# Side-chain requirements of a minibinder against a bacterial response regulatory domain protein

A protein surface that mixes aromatic and aliphatic side chains with charged ones poses a double problem: a binder must cover the nonpolar patches without leaving nearby charges buried and unpaired. Such a site was examined on a bacterial response regulatory domain-containing protein, of which the sequence below may be a single domain.

Target sequence: MSTESPLKDKMILAVDDEPDVLETLAELLDMCQVITKTRYEDAVVYLNNNSPDLAILDIMGVNGFDLLELCVAKKIDAVMLTAHAFSVESLKKSLDLGASAYLPKEKMADIVSFLEDVVTLEHQENWQRLFKRLGGFLNATFGGDWNKDLIEIGPFIVPE

Starting binder, 92 residues: SFEEAETRLLEILMEIAQEPGGAEEALSIFLRFLAHNYHEHRHHHHDDDEEELLRLFSRSFRYFRFLLYIESGFSIELNDDGRFKLFPRRRR

The predicted pose of the binder on its target:
Amino acid sequence: MSTESPLKDKMILAVDDEPDVLETLAELLDMCQVITKTRYEDAVVYLNNNSPDLAILDIMGVNGFDLLELCVAKKIDAVMLTAHAFSVESLKKSLDLGASAYLPKEKMADIVSFLEDVVTLEHQENWQRLFKRLGGFLNATFGGDWNKDLIEIGPFIVPE
Amino acid sequence: SFEEAETRLLEILMEIAQEPGGAEEALSIFLRFLAHNYHEHRHHHHDDDEEELLRLFSRSFRYFRFLLYIESGFSIELNDDGRFKLFPRRRR
């Protein structure tokens, strides 16, 4: 049985005021049903009447943060797509408002692999619960050097 | 403040993560940042504040995860036994 992309047949809303960006996204995501909107108002109408699996939201041209808040309220995963300059502040704002992920448009050619990771990362969103479970353990051990033994490289578990 | 230190650290880690071998170094530094803040917090605060600290750590770790992935192509998993596994994004 071949392993298929976790994106296959996903319904994705892509909102960007640049039609060429939307065309490129639709071509890259040819395993998905991509719904494109160039205007904030049309995206709002779509979201009020539909539940896509994921939204890709331009920040700058379509009131992307307002769309992000709407997606979060409807429990739709949203990935923010940003022009050029990556900044820690923009990353923090996007994630604090509830974005599932953040990608510079400069890396848009990698969108398929990136979204595949986002879908997988959603299954790992229990990091807060994991940190809570490890809290007493962290208190006993973080003060020493045990974190040197905590990091493994690559896809294989190395005996520690 | 924690948030100011966090932002400055993440800016530094962004540069480190771009270098060969930088993902492991960036993660090690980030974990030391968390450990330092955990010990500072425990020295000055009551036990019921620990839950708030761990929420801040979870949020901070989420920022770091995306920064690391964007800058280095590595993803992080936390195993049930508390070990962090770094793995590169699959090519293709």
């Amino acid at each position: 049985m071949s392993t298929e992309s976790p994106l296959k047949d996903k319904m994705i809303l892509a909102v960007d005021d640049e039609p060429d960006v939307l065309e490129t996204l639709a071509e890259l995501l040819d395993m998905c049903q991509v719904i494109t909107k160039t205007r904030y108002e049309d995206a709002v109408v779509y979201l009020n009447n539909n539940s896509p699996d994921l939204a890709i939201l331009d920040i700058m041209g379509v009131n992307g943060f307002d769309l992000l808040e709407l997606c979060v309220a409807k429990k739709i995963d949203a990935v923010m797509l940003t022009a050029h300059a990556f900044s820690v502040e923009s990353l923090k704002k996007s994630l604090d408002l509830g974005a599932s992920a953040y990608l510079p448009k400069e890396k848009m050619a990698d969108i398929v692999s990136f979204l595949e990771d986002v879908v997988t990362l959603e299954h790992q969103e229990n990091w807060q619960r994991l940190f809570k479970r490890l809290g007493g353990f962290l208190n006993a051990t973080f003060g020493g050097d045990w974190n040197k033994d905590l990091i493994e490289i690559g896809p294989f578990i190395v005996p520690e | 403040s924690f948030e100011e230190a966090e932002t400055r650290l993440l800016e530094i880690l962004m540069e480190i993560a771009q270098e060969p071998g930088g993902a492991e170094e960036a993660l090690s530094i980030f974990l030391r940042f968390l450990a330092h803040n955990y010990h500072e917090h425990r020295h000055h605060h009551h036990d019921d504040d620990e839950e708030e600290l761990l929420r801040l750590f979870s949020r901070s770790f989420r920022y770091f995860r995306f920064l690391l992935y964007i800058e280095s192509g590595f993803s992080i998993e936390l195993n049930d036994d508390g070990r962090f596994k770094l793995f590169p994004r699959r090519r293709r």

All structures and binding effects here were computed, and none is an experimental finding. Each mutant was made from, and compared with, the best binder up to that point, called the working design. Mutations were always in the binder.

## Helix 2 and the target's Phe142 loop

When we introduced leucine 13 to alanine and alanine 35 to arginine, the prediction was tighter binding. Position 13, in helix 1, made no steady target contact before or after. In helix 2, Ala35 had packed against the target's Phe142; arginine kept that contact, reached Trp146 and hydrogen-bonded to the Gly144 backbone. Both mutations entered the working design.

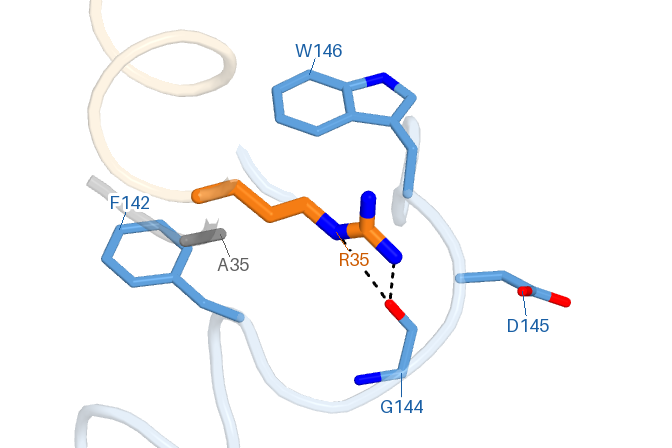
Alanine 35 to arginine near target Phe142, Gly144 and Trp146, with the old side chain gray, the new one orange and target residues blue. Here and below, any dashes link polar atoms that lie close in one sampled model; the text counts only contacts that most of the models share.

For arginine 35 to alanine alone, predicted binding went down. Alanine touched the target's Leu138 and Phe142 but lost Trp146 and the backbone hydrogen bond. This reversal isolated the contribution of Arg35, whose long stem and polar tip probably suit a loop offering both aromatic rings and backbone carbonyls. Arg35 was retained.

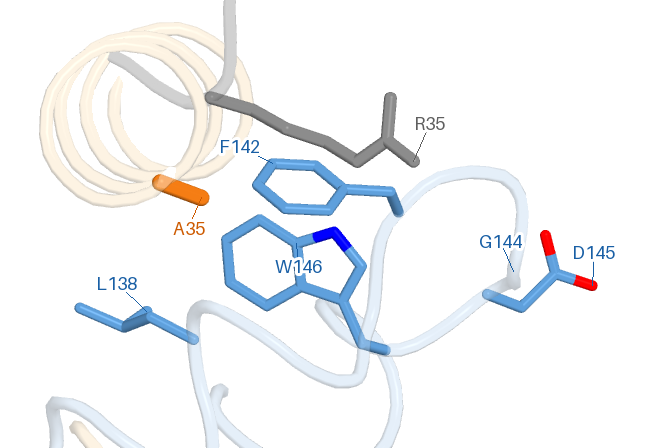
Arginine 35 to alanine beside target Leu138, Phe142, Gly144 and Trp146.

## Helix 3 and its neighbors

The model indicated that leucine 34 to asparagine with phenylalanine 66 to tryptophan left binding about level. In helix 2, Asn34 gave up packing on the target's Phe142 and only grazed Leu138. In helix 3, the larger Trp66 added target Phe114 and Val118 to the existing Leu95 and Ala101 contacts, and the binder shifted. A loss may have offset a gain, and neither mutation was kept.

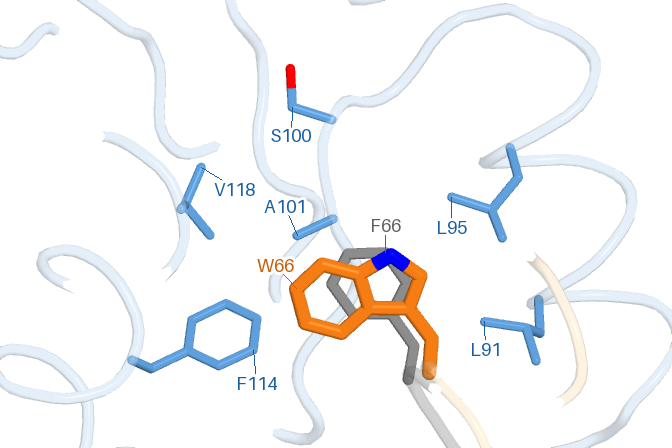
Phenylalanine 66 to tryptophan among target Leu95, Ala101, Phe114 and Val118.

With tyrosine 38 to lysine and phenylalanine 66 to leucine applied, computed binding stayed flat. Lys38 preserved a hydrogen bond to the target's Asn139 but lost the ring's packing on Leu138, Phe142 and Gly143. Leu66 extended its contacts to target Leu91, Tyr102 and Phe114. The pair was not adopted.

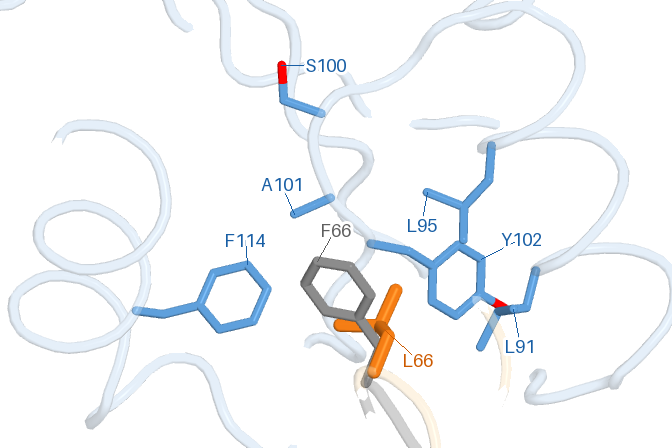
Phenylalanine 66 to leucine near target Leu91, Leu95, Ala101, Tyr102 and Phe114.

The mutant carrying leucine 54 to glutamate and glutamate 77 to aspartate had a predicted affinity close to that of the working design. Glu54, in helix 3, still lay against the target's Phe131 but no longer against Leu138. Position 77, in strand 1, remained at the fringe near target His123. Both changes appeared tolerable, but neither was carried forward.

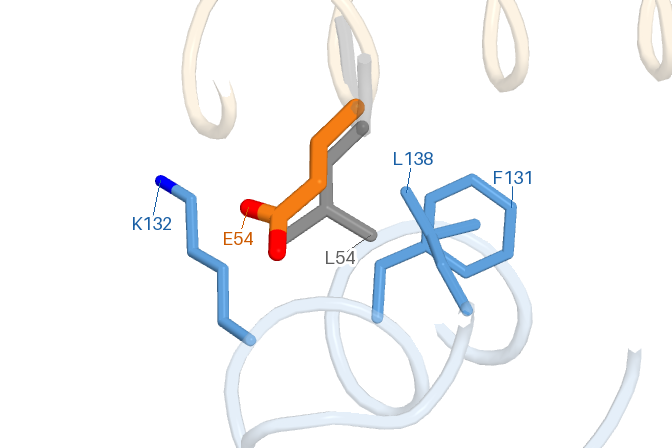
Leucine 54 to glutamate beside target Phe131, Lys132 and Leu138.

The predicted effect of leucine 67 to isoleucine with tyrosine 69 to arginine was stronger binding. Leu67 had only brushed the target's Val88 and Leu91, whereas isoleucine packed on Phe86 and Leu91. Arg69 maintained tyrosine's contact with target Phe114 while adding a hydrogen bond to Ser113 and a salt bridge to Asp117. Better nonpolar fit and charge pairing were both plausible causes, and no mutant separated them. Both mutations joined the working design.

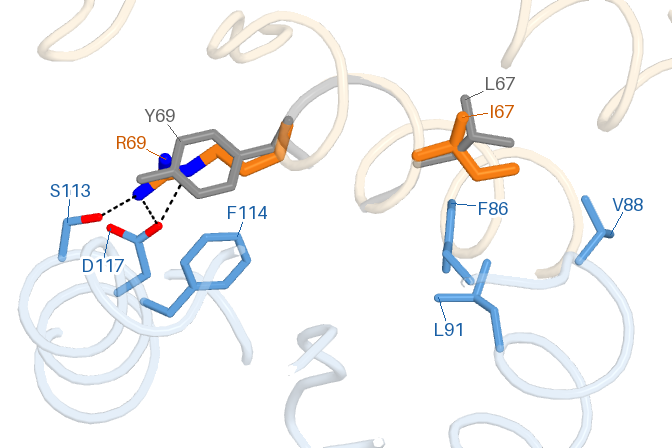
Tyrosine 69 to arginine and leucine 67 to isoleucine, with target Phe86, Leu91, Ser113, Phe114 and Asp117.

## Strand 1

When serine 75 to arginine and asparagine 79 to arginine were introduced, modelled binding held steady. Neither original residue had engaged the target much. Arg75 formed a salt bridge with the target's Asp117, and Arg79 with Glu152. Exposed ion pairs often barely repay the cost of displacing water, which may explain the result. They were not kept.

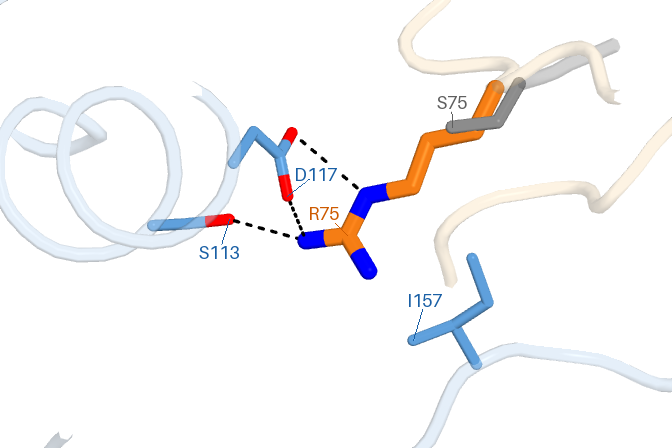
Serine 75 to arginine near target Ser113, Asp117 and Ile157.

For isoleucine 76 to lysine, predicted binding fell sharply. Ile76 had only grazed the target's Trp127, and lysine found no steady partner. The binder shifted, losing the hydrogen bond from its Arg62 to the target's Ala99 backbone and the packing of its Ile67 on Phe86. So small a direct contact could not explain the drop; Ile76 may instead support the binder's own fold. It was retained.

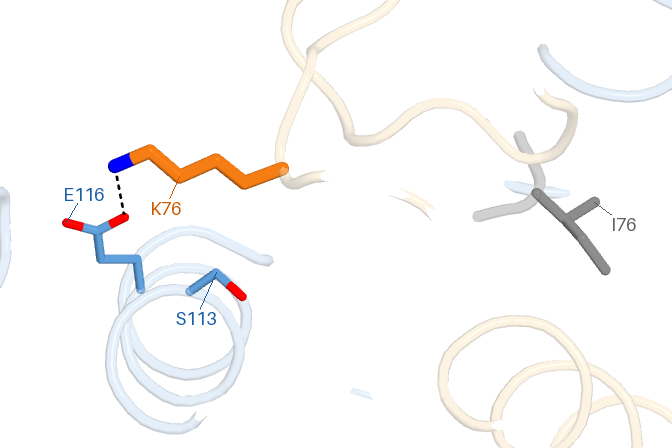
Isoleucine 76 to lysine near target Ser113 and Glu116, with the old binder laid onto the new pose.

## The Phe86 and Ala101 patches and strand 2

According to the model, methionine 14 to tryptophan with phenylalanine 66 to tyrosine weakened the interface. Trp14, in helix 1, packed on the target's Phe86 as methionine had, although the binder's Glu71 lost its contact there. Tyr66 kept target Ala101 and exchanged Leu95 for Leu91 and Phe114. Extra bulk at position 14 or a hydroxyl in nonpolar surroundings could have been responsible. Both were discarded.

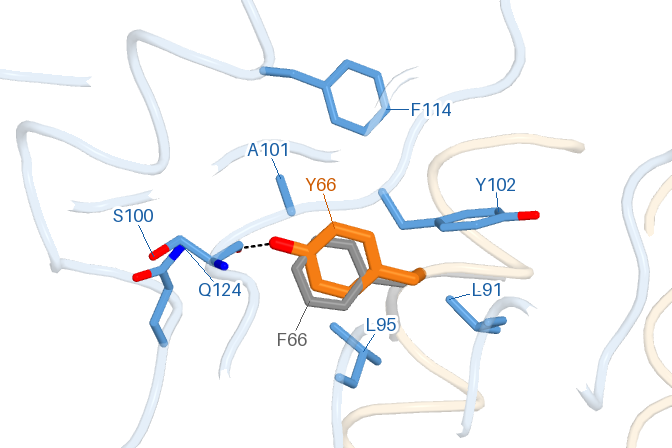
Phenylalanine 66 to tyrosine among target Leu91, Leu95, Ala101 and Phe114.

Applying lysine 85 to tyrosine and arginine 90 to histidine left expected binding flat. Lys85, in strand 2, had made only glancing contact around the target's Glu152, and tyrosine made no steady contact. His90, in the binder's tail, lost a salt bridge to target Asp110, which suggested that this pairing added little. The working design was unchanged.

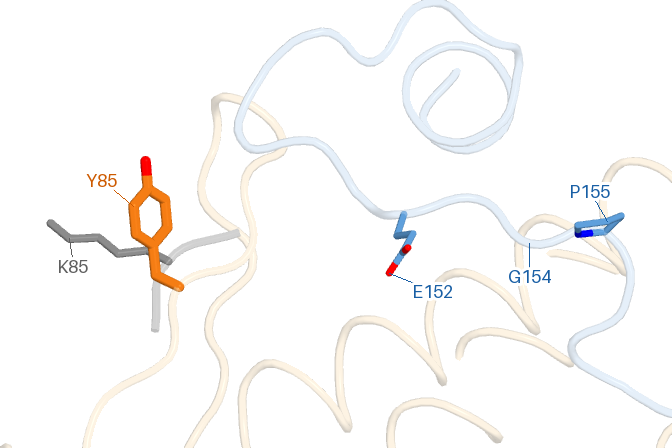
Lysine 85 to tyrosine near target Glu152, Gly154 and Pro155.

The affinity of the phenylalanine 66 to methionine mutant was predicted to rise above that of the working design. Methionine kept the target's Ala101 and traded Leu95 for Leu91, while the binder's Ile67 lost Phe86 and its Glu3 gained a salt bridge to Lys92. Leucine and tyrosine had also reached Leu91, so that contact alone was no explanation. A flexible, unbranched side chain may simply have fitted this nonpolar patch with less strain. Met66 was carried forward.

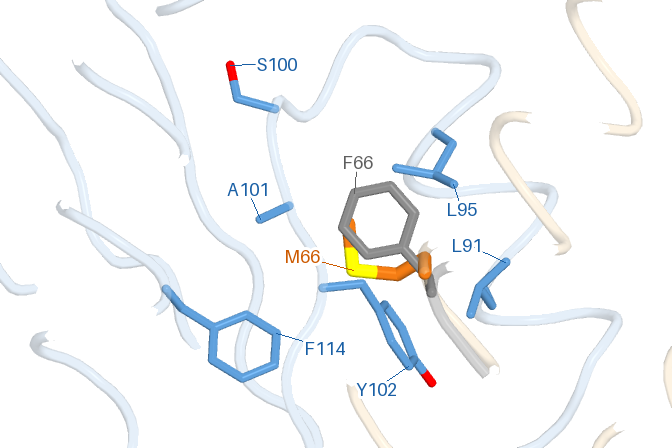
Phenylalanine 66 to methionine near target Leu91, Leu95 and Ala101.

## The target's C-terminal segment

The predicted effect of arginine 35 to lysine with tyrosine 38 to serine was neither stronger nor weaker binding. In the current working design, Arg35 packed only on the target's Phe142; lysine also reached Trp146 and the Gly144 backbone, as arginine had earlier. Ser38 touched target Phe142 in place of Leu138 and Asn139. Either long, basic residue thus seemed able to serve at position 35. The pair was not adopted.

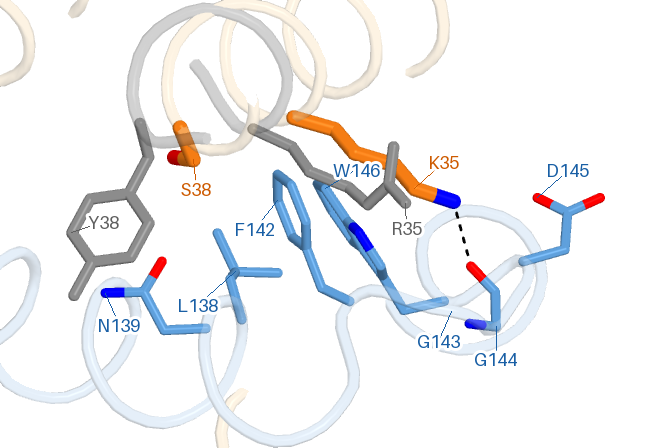
Arginine 35 to lysine and tyrosine 38 to serine, with target Leu138, Asn139, Phe142, Gly144 and Trp146.

When we introduced lysine 85 to arginine, predicted binding remained steady. Lysine had no stable partner in this working design, whereas arginine formed a salt bridge with the target's Glu152. Elsewhere, the binder's Glu3 lost its bridge to Lys92. Another positive charge at Glu152 again brought no net benefit, and Lys85 stayed.

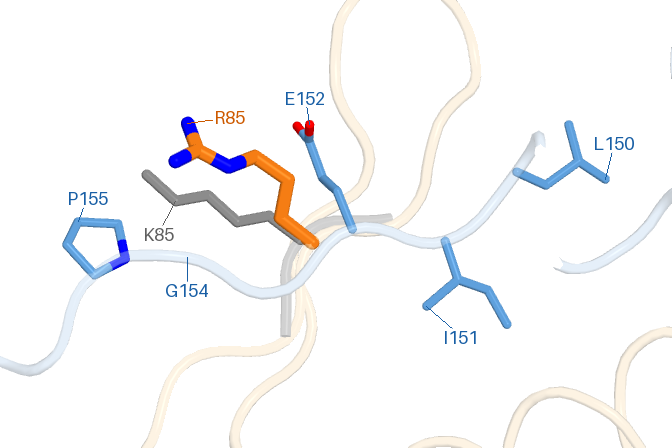
Lysine 85 to arginine beside target Ile151, Glu152 and Pro155.

For arginine 42 to lysine with phenylalanine 84 to histidine, computed binding stayed put. Position 42, in helix 2, lost its marginal contact with the target's Asn139. Phe84 had paired backbone to backbone with target Glu152; His84 instead packed on Phe137 in a shifted pose. New packing, including that of the binder's Leu31 on Phe142, may have compensated. Neither mutation was kept.

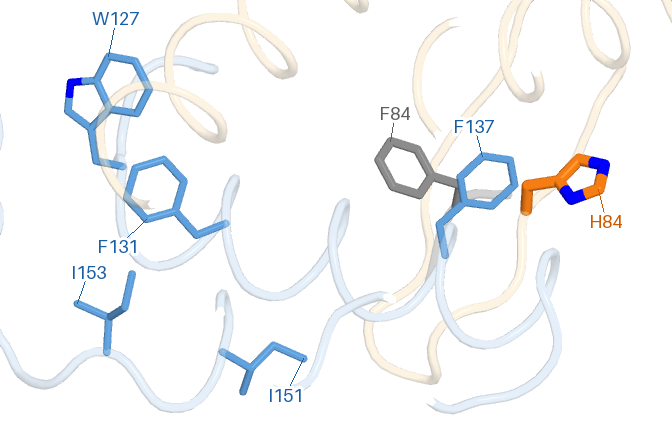
Phenylalanine 84 to histidine among target Trp127, Phe131, Phe137, Ile151 and Ile153.

## Contacts with the target's helices

The model left the interface about equally strong after arginine 42 to leucine and phenylalanine 61 to leucine. Position 42 remained only loosely in touch with the target's Asn139. In helix 3, the smaller Leu61 no longer packed on target Trp127, so that aromatic contact appeared dispensable in this mutant. The working design stood.

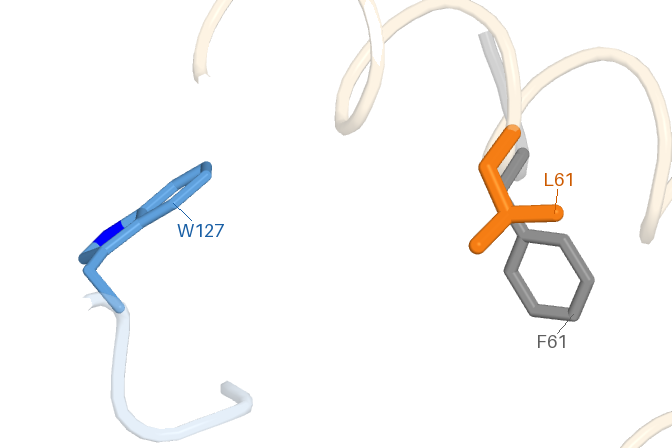
Phenylalanine 61 to leucine beside target Trp127.

With leucine 78 to threonine and arginine 89 to lysine applied, predicted binding was essentially unchanged. Thr78, in strand 1, still packed on the target's Leu130, and Lys89, in the tail, preserved the salt bridge to Asp117. Each replacement kept its predecessor's main interaction, consistent with the level result. Neither was carried forward.

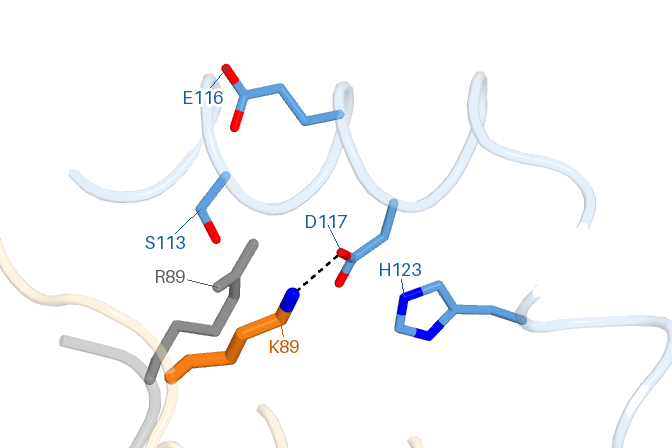
Arginine 89 to lysine near target Ser113, Glu116 and Asp117.

The tyrosine 63 to leucine mutant's predicted affinity sank below that of the working design. Tyr63, in helix 3, had lain across the target's Leu91, Lys92 and Leu95 and hydrogen-bonded to Asp96. Leucine kept the nonpolar packing but lost Asp96 entirely, suggesting that the ring's reach and its hydroxyl mattered. Tyr63 was retained.

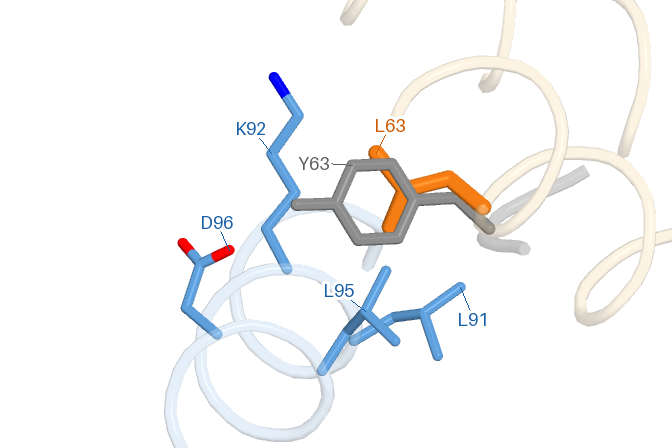
Tyrosine 63 to leucine against target Leu91, Lys92, Leu95 and Asp96.

## The resulting interface

The best design combined leucine 13 to alanine, alanine 35 to arginine, phenylalanine 66 to methionine, leucine 67 to isoleucine and tyrosine 69 to arginine. It was predicted to bind far better than the starting binder, with a confidently modelled interface.

Final sequence: SFEEAETRLLEIAMEIAQEPGGAEEALSIFLRFLRHNYHEHRHHHHDDDEEELLRLFSRSFRYFRMILRIESGFSIELNDDGRFKLFPRRRR

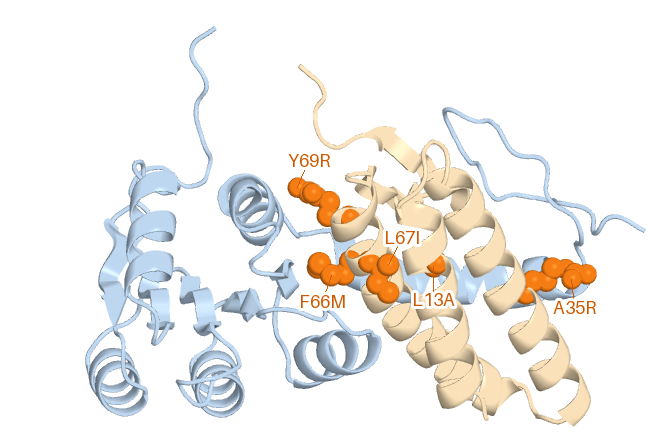
The final complex, with the target pale blue, the binder pale orange and the side chains that differ from the start as orange spheres.

The predictions favored an interface centered on binder helix 3: tyrosine at 63 to cover the target's Leu91 and Leu95 and reach Asp96, and flexible, nonpolar methionine at 66 against Leu91 and Ala101. Arginine at 69, spanning target Ser113, Phe114 and Asp117, was favored together with isoleucine at 67. In helix 2, position 35 called for a long, basic side chain against the target's Phe142 loop. Binder Arg62 and Ile70, never varied, added hydrogen bonds to the target backbone, and Ile70 packed among Phe86, Tyr102 and Phe114.

The predictions argued against shortening binder positions 35 or 63, against combining Trp14 with Tyr66, and most strongly against replacing nonpolar Ile76 with lysine. Extra salt bridges from the binder's strands gave no computed gain. This target was best served by side chains that fitted its nonpolar patches and, where a polar partner lay alongside, reached that as well.